# Nanobody substitutions against ribosomal protein L29

Target, 50S ribosomal protein L29 from unclassified candidate division NC10: MAGIPGNPLGYARDIAEGNAPFTLLQLKMMTPEELKRVFANINIVLREVRTTAVVAHDIEGMRRRAHKLQRLNTALLLLGTHAKKLRIAL

Starting binder, a 119-residue nanobody (VHH): EVQLVESGGGVVQPGGSLRLSCAASGFTLSTYPMYWYRQAAGIERELIASINRGGRTDYVDSVKGRFTISRDNSENTMYLQMNSLRAEDTGLYYCAALVSTPDFFGYYWGQGTLVTVSS

Predicted structure:
Amino acid sequence: MAGIPGNPLGYARDIAEGNAPFTLLQLKMMTPEELKRVFANINIVLREVRTTAVVAHDIEGMRRRAHKLQRLNTALLLLGTHAKKLRIAL
Amino acid sequence: EVQLVESGGGVVQPGGSLRLSCAASGFTLSTYPMYWYRQAAGIERELIASINRGGRTDYVDSVKGRFTISRDNSENTMYLQMNSLRAEDTGLYYCAALVSTPDFFGYYWGQGTLVTVSS
């Protein structure tokens, strides 16, 4: 296989940006190891978003941050429900 | 260099059929889950079909019974057979792979192929 560039957090960052799908169909296709990886990576990105300063009166920046948080938290909820159903400890 | 290239889009009348192809290079297609998405104007990209490593398929309700995802490992190509096409199936169709290696976890996307269903 030709070299794939390093981007271990790419999926989680794309989820935050609304650029990658994250639904039950995707979760059903993942191995337990992949489920654990995406869980860990979503939490890393969530921490990054929570700690990023937003300039006062930047309404669009505040909206973008809120959307990222919403997407990441929704993903964690869906992931937790799916893992519980499969008895996978995240 | 991972690359996905869609083809087979075009203009077709309602009730017609079309077969889309997704040729993969830089990886073995059966190693990772693969997907078909579509995007109509003004709407977010929608997952419509998936095929896992073992060849198990899944579909959203709106295309179930009309669309069939398949793959040909000898050609490293995935297909979407679309039958009984409707105006609401019009859109840009993308293939995607969820690639997971120790250093990478994410999607690769093709450029898309346009399907227009009109009378």

The site combined the target's N-terminal loop with helical surfaces around Tyr11, Leu25 to Met29, and Glu34 to Val38. The binder's CDR3 lay against that loop and target Tyr11, Pro21, Glu34, Arg37 and Val38, while CDR1, CDR2 and nearby framework residues gathered around target Leu25, Gln26, Lys28 and Met29. Numbering runs sequentially along each chain, without an antibody scheme. All structures and binding effects here came from prediction, not measurement.

## CDR3 and the N-terminal loop

Introducing Ser100Lys and Asp103Phe into the starting binder sharply decreased its predicted affinity. Ser100 had touched target Glu34 and hydrogen-bonded to Arg37, while Asp103 had paired its backbone with that of target Asn7. The candidate could not be placed reliably. Repulsion between lysine and Arg37 was plausible, but neither substitution was tested alone.

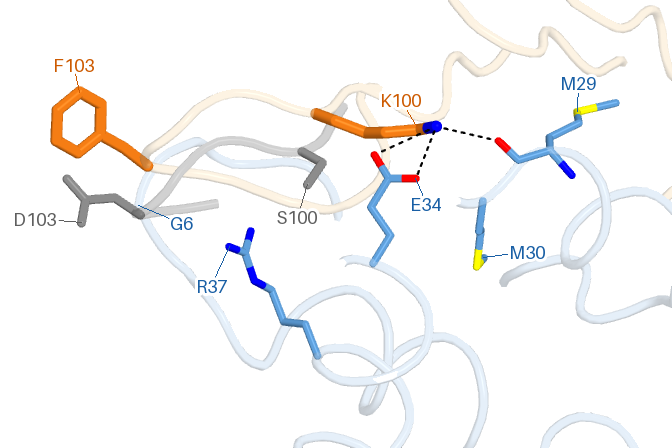
Ser100Lys and Asp103Phe, with old side chains in gray, new ones in orange, and target Gly6, Met29, Met30, Glu34 and Arg37 in blue. The close-ups each come from a single predicted structure, whose polar contacts are dashed; the text follows the consensus of the predictions, so the two can differ.

In the Phe104Ala candidate, modelled recognition of the target was poorer than in the current lead, still the starting design. The ring had rested on target Ile4 and Asn7. No dependable pose emerged, though a methyl group probably covered too little of this loop.

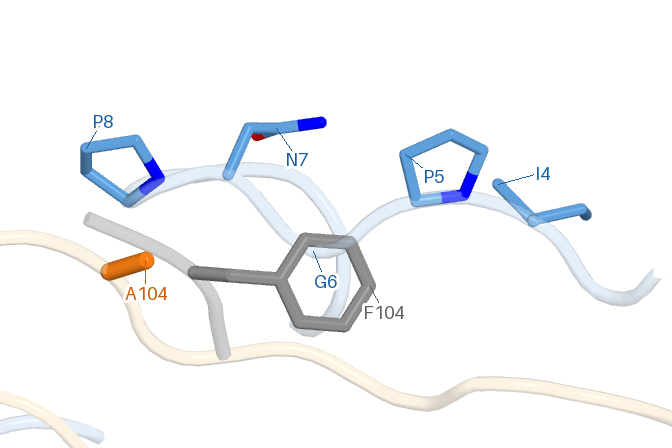
Phe104Ala beside target Ile4 through Pro8.

With Asp103Gly and Phe104Gly in place, predicted binding was weaker than for the current lead. Both original residues had engaged target Asn7, and the new binding mode was uncertain. Besides removing the ring, consecutive glycines may have made CDR3 too flexible.

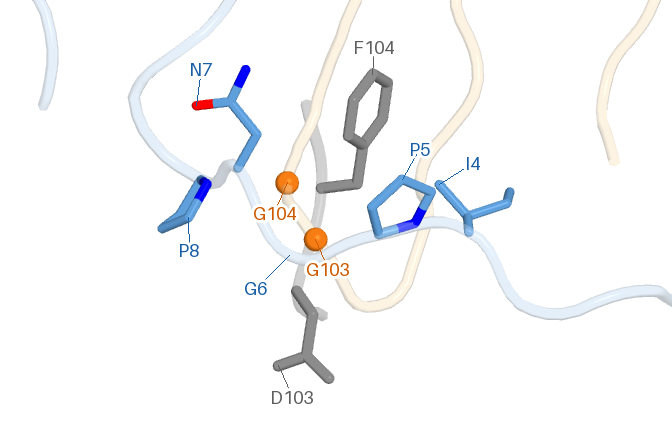
Asp103Gly and Phe104Gly laid onto the earlier design's pose, beside target Ile4 through Pro8.

Checked in silico, Phe105Thr looked like a major downgrade. Phe105 had sat among target Tyr11, Glu34, Arg37 and Val38, with backbone-to-backbone hydrogen bonds to Asn7 and Tyr11. Small, polar threonine probably could not fill that pocket, although no trustworthy pose was available to show it.

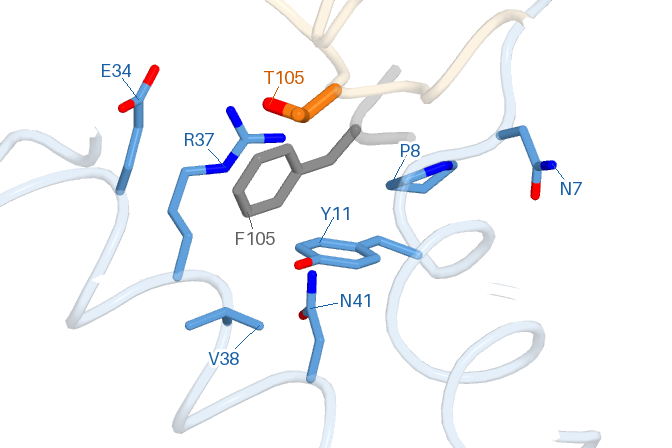
Phe105Thr overlaid on the earlier design's pose, among target Asn7, Tyr11, Glu34, Arg37 and Val38.

## The surface from Pro21 to Met29

For the binder carrying Tyr35Trp, computed association with the target was favored over the current lead. Tyrosine had contacted target Gln26, and the larger indole also reached Met29, whose flexible, nonpolar side chain suits an aromatic face. Binder Pro102 gained a backbone hydrogen bond to target Arg37, while binder Tyr37 and Asp58 lost their packing against Pro21 and Leu25, respectively. Trp35 was carried forward.

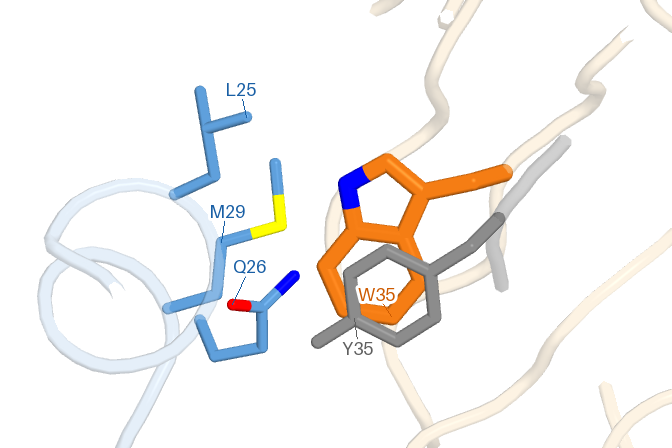
Tyr35Trp beside target Leu25, Gln26 and Met29.

Introducing Phe104Gln and Tyr107Phe greatly increased predicted affinity, and both joined the current lead. Residue 104 traded contact with target Gly6 and Asn7 for a hydrogen bond from its backbone to Arg37. Ring 107 kept target Tyr11 and Pro21 but exchanged Gln26 for Ala20, a nonpolar neighbor suited to phenylalanine. Binder Phe105 and Trp109 gained hydrogen bonds to the target backbone at Gly10 and Asn19, respectively. Neither substitution could be credited separately.

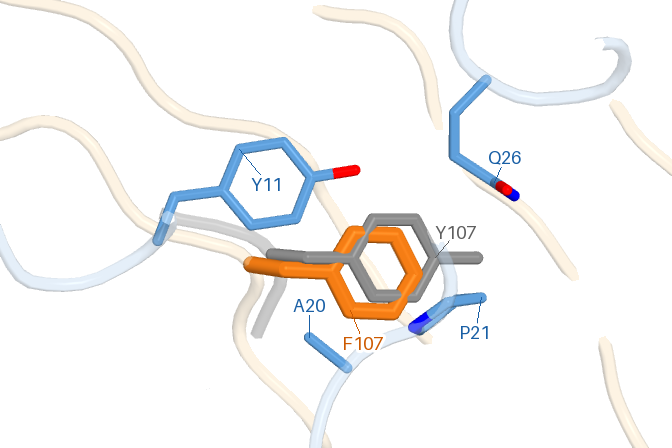
Tyr107Phe among target Tyr11, Ala20, Pro21 and Gln26.

## The CDR3 tip and the Tyr11 pocket

In the Asp103Ile candidate, predicted recognition was about equal to that of the current lead, which kept Asp103. Isoleucine preserved the backbone bond to target Asn7 and added contact with Gly6, while binder Pro102 lost its bond to Arg37. Position 103 therefore seemed to work mainly through its backbone.

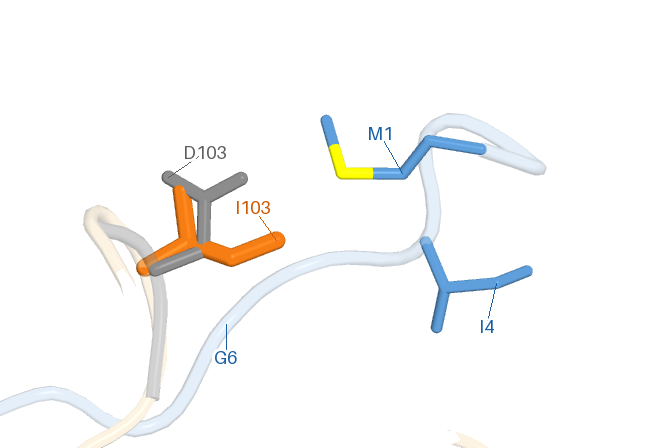
Asp103Ile near target Met1, Ile4 and Gly6.

With Phe105Tyr in place, computed binding was far weaker than for the current lead. Phenylalanine had nestled among target Pro8, Tyr11, Glu34, Arg37 and Val38, and the candidate had no reliable placement. The pocket may have lacked room or a hydrogen-bond partner for the added hydroxyl.

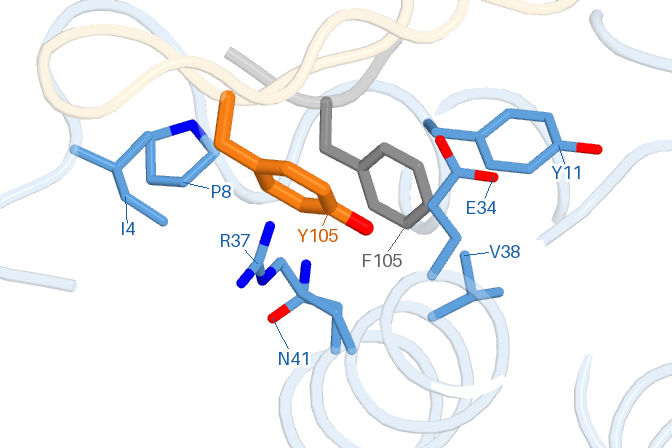
Phe105Tyr among target Pro8, Tyr11, Glu34, Arg37, Val38 and Asn41.

## Around Met29, Met30 and Glu34

Checked in silico, Pro33Ile with Arg53Ile looked like a large step down. Ile33 kept proline's contact with target Met29 and added Met30. Ile53 made no lasting contact, giving up arginine's salt bridge to target Glu34 and hydrogen bond to the Met29 backbone. Neighboring contacts also rearranged. Losing those polar anchors was a likely cause, though Ile33 could have contributed.

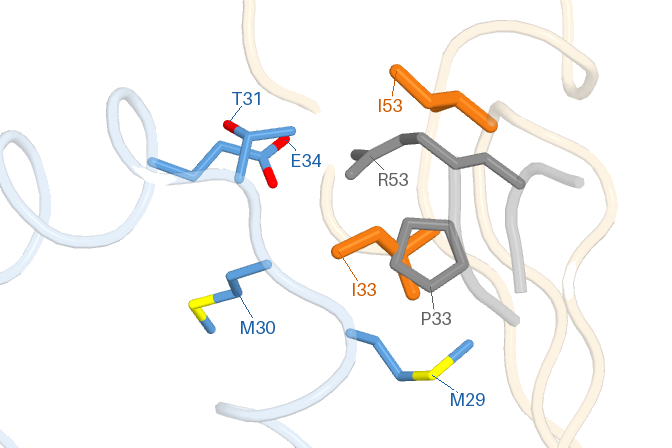
Pro33Ile and Arg53Ile beside target Met29, Met30, Thr31 and Glu34.

For the binder carrying Trp35Asn and Leu98Tyr, modelled association was strongly disfavored relative to the current lead. Trp35 had covered target Gln26 and Met29, and Leu98 had touched Tyr11 and Met30. The new pose was uncertain: asparagine may have left a gap, tyrosine may have crowded its neighbors, or both.

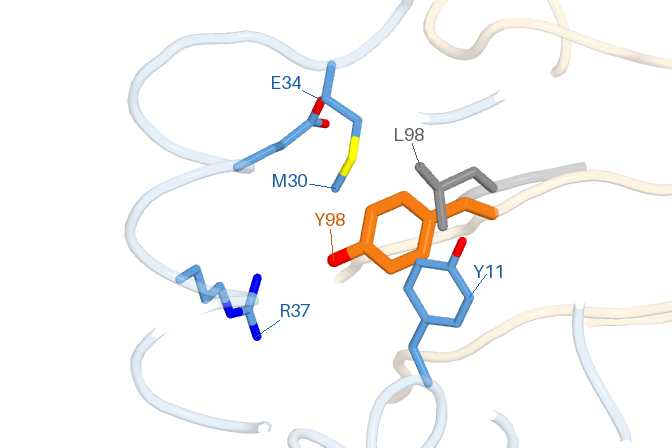
Leu98Tyr laid onto the earlier design's pose, with target Tyr11, Met30, Glu34 and Arg37.

## The pocket and its flanking contacts

Introducing Phe105Val greatly decreased predicted affinity. Valine still touched target Tyr11, Glu34, Arg37 and Val38, but lost Pro8 and the backbone bonds to Asn7, Gly10 and Tyr11. Binder Gln104 switched from target Arg37 to Asn7 and Pro8, and Asp103 lost its backbone bond. The phenyl ring apparently helped position the loop for backbone pairing.

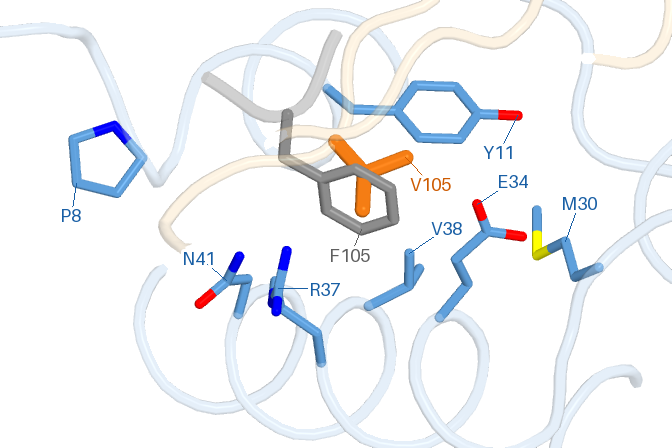
Phe105Val among target Pro8, Tyr11, Glu34, Arg37 and Val38.

In the candidate with Arg53Pro and Phe105Ile, computed recognition was much poorer than in the current lead. Pro53 lost arginine's links to target Met29 and Glu34. Ile105 kept target Tyr11, Glu34 and Arg37 but shed Pro8, Val38 and its backbone bonds. This resembled valine, another beta-branched residue, although the two substitutions' effects could not be separated.

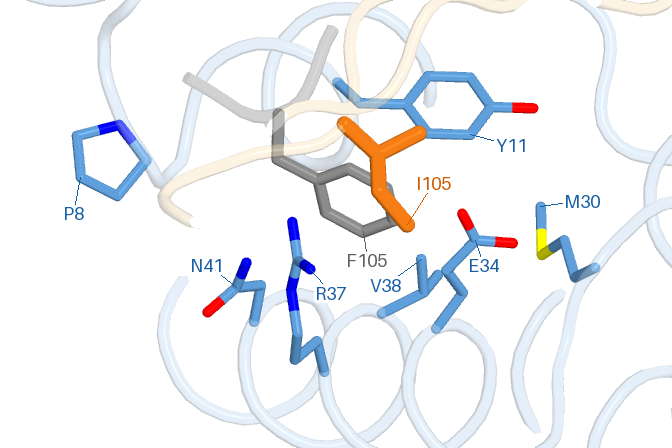
Phe105Ile among target Pro8, Tyr11, Glu34, Arg37 and Val38.

With Pro102Glu and Asp103Trp in place, predicted binding was about the same as for the current lead, and neither was kept. Glu102 lost proline's backbone bond to target Arg37 and found no stable partner, while Trp103 maintained the backbone pairing with Asn7. These positions seemed to accept very different side chains.

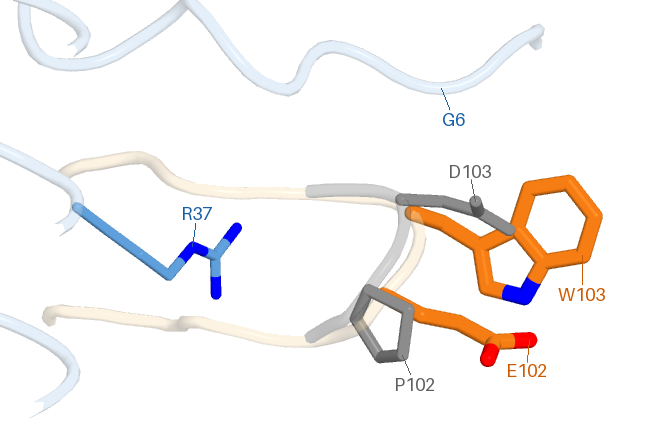
Pro102Glu and Asp103Trp near target Gly6 and Arg37.

Checked in silico, Trp35Phe looked like a wash, so Trp35 stayed. Phenylalanine retained target Met29 and touched Leu25 instead of Gln26, while binder Asp58 lost its salt bridge to Lys28. Tryptophan and phenylalanine both reached Met29 where the original tyrosine had not, suggesting that this contact mattered more than ring size.

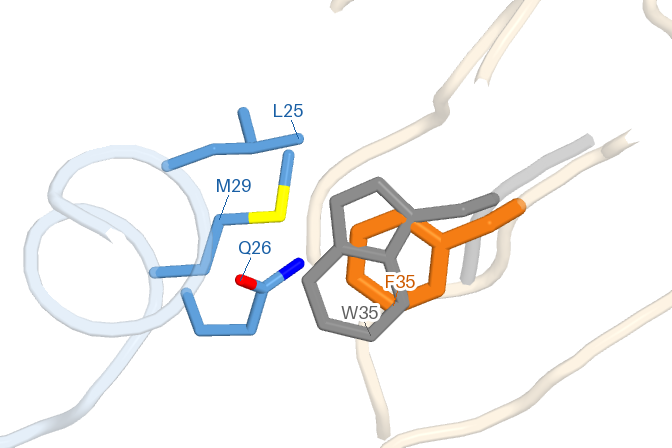
Trp35Phe beside target Leu25, Gln26 and Met29.

For the binder carrying Phe105Met and Phe107Tyr, predicted association was heavily disfavored relative to the current lead. Met105 held the backbone bonds to target Asn7 and Tyr11 but lost Pro8, Gly10 and Arg37. Tyr107 regained target Gln26, and binder Pro102, Gln104 and Trp109 lost their hydrogen bonds. Flexible methionine may have replaced the flat ring poorly, but the restored hydroxyl could also have hurt.

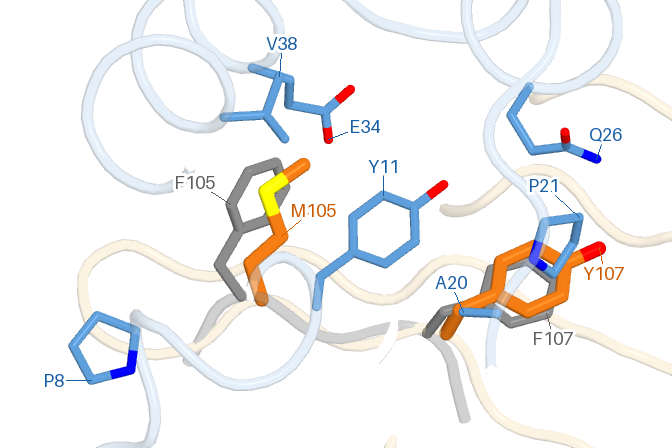
Phe105Met and Phe107Tyr with target Pro8, Tyr11, Ala20, Pro21, Gln26, Glu34 and Val38.

## Polar neighbors at Lys28, Glu34 and Asn7

Introducing Asp58Glu left predicted affinity essentially unchanged, and the current lead stood. Either acid formed a salt bridge with target Lys28, whose flexible side chain presumably accommodated the extra length. Binder Phe105 lost its backbone bond to target Gly10 without evident cost.

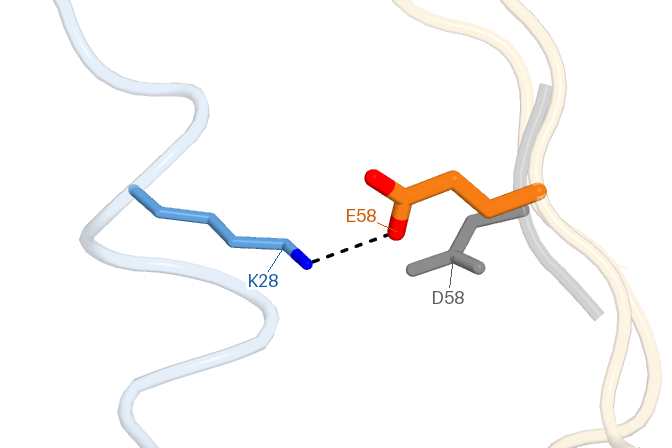
Asp58Glu beside target Lys28.

In the candidate with Ser100Ala and Asp103Asn, modelled recognition roughly matched that of the current lead, and neither substitution was adopted. Alanine touched target Glu34 as serine had, and asparagine preserved the backbone bond to Asn7. Neither the hydroxyl nor the negative charge appeared essential.

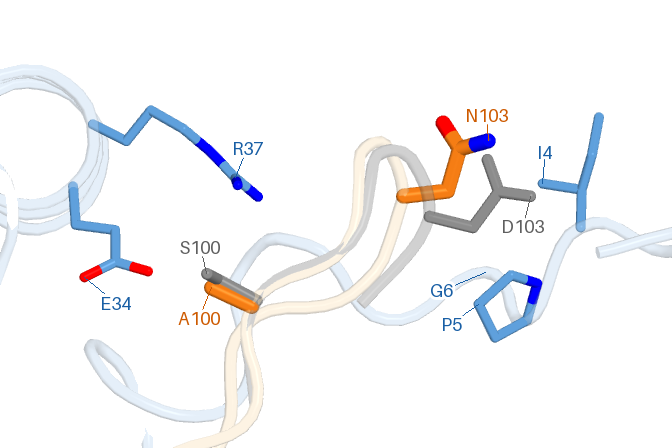
Ser100Ala and Asp103Asn with target Ile4, Pro5, Gly6, Glu34 and Arg37.

With Gly106Val in place, predicted binding was stronger than for the current lead, and the substitution was kept. Glycine had only grazed target Tyr11, whereas valine rested against Asn7. Binder Pro102 lost its bond to target Arg37. The added packing, and perhaps a stiffer CDR3, could explain the gain.

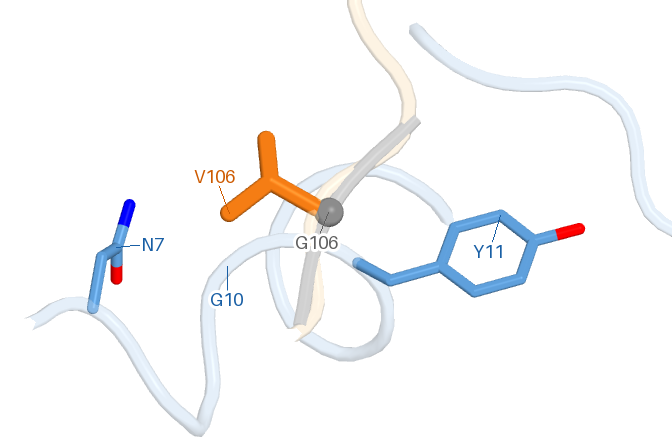
Gly106Val beside target Asn7, Gly10 and Tyr11.

## The interface as a whole

The best design combined Tyr35Trp, Phe104Gln, Gly106Val and Tyr107Phe. Its interface was modelled with confidence, and its predicted binding was far better than that of the starting nanobody.

Final sequence: EVQLVESGGGVVQPGGSLRLSCAASGFTLSTYPMWWYRQAAGIERELIASINRGGRTDYVDSVKGRFTISRDNSENTMYLQMNSLRAEDTGLYYCAALVSTPDQFVFYWGQGTLVTVSS

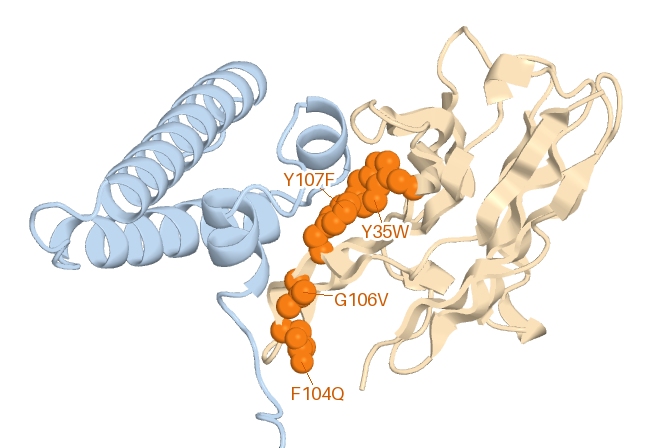
The final complex, with the target in pale blue, the binder in pale orange, and side chains that differ from the start as orange spheres.

Above all, the predictions favored phenylalanine at binder position 105, seated among target Pro8, Glu34, Arg37 and Val38 with its backbone paired to Asn7 and Tyr11. Around it, they favored tryptophan or phenylalanine at 35 against target Met29, valine at 106 against Asn7, and Gln104 together with Phe107, the latter on target Tyr11, Ala20 and Pro21. Binder Arg53, bridging to Glu34, and Leu98, on Tyr11 and Met30, seemed worth keeping, although they were changed only in pairs. Either acid served at 58, and 102 and 103 tolerated varied side chains.

The changes to avoid, by these predictions, were replacing Phe105, even with tyrosine, and shrinking residue 104 to alanine or glycine. Lysine at 100, asparagine at 35, tyrosine at 98 and nonpolar residues at 53 were also suspect, on the weaker evidence of paired substitutions.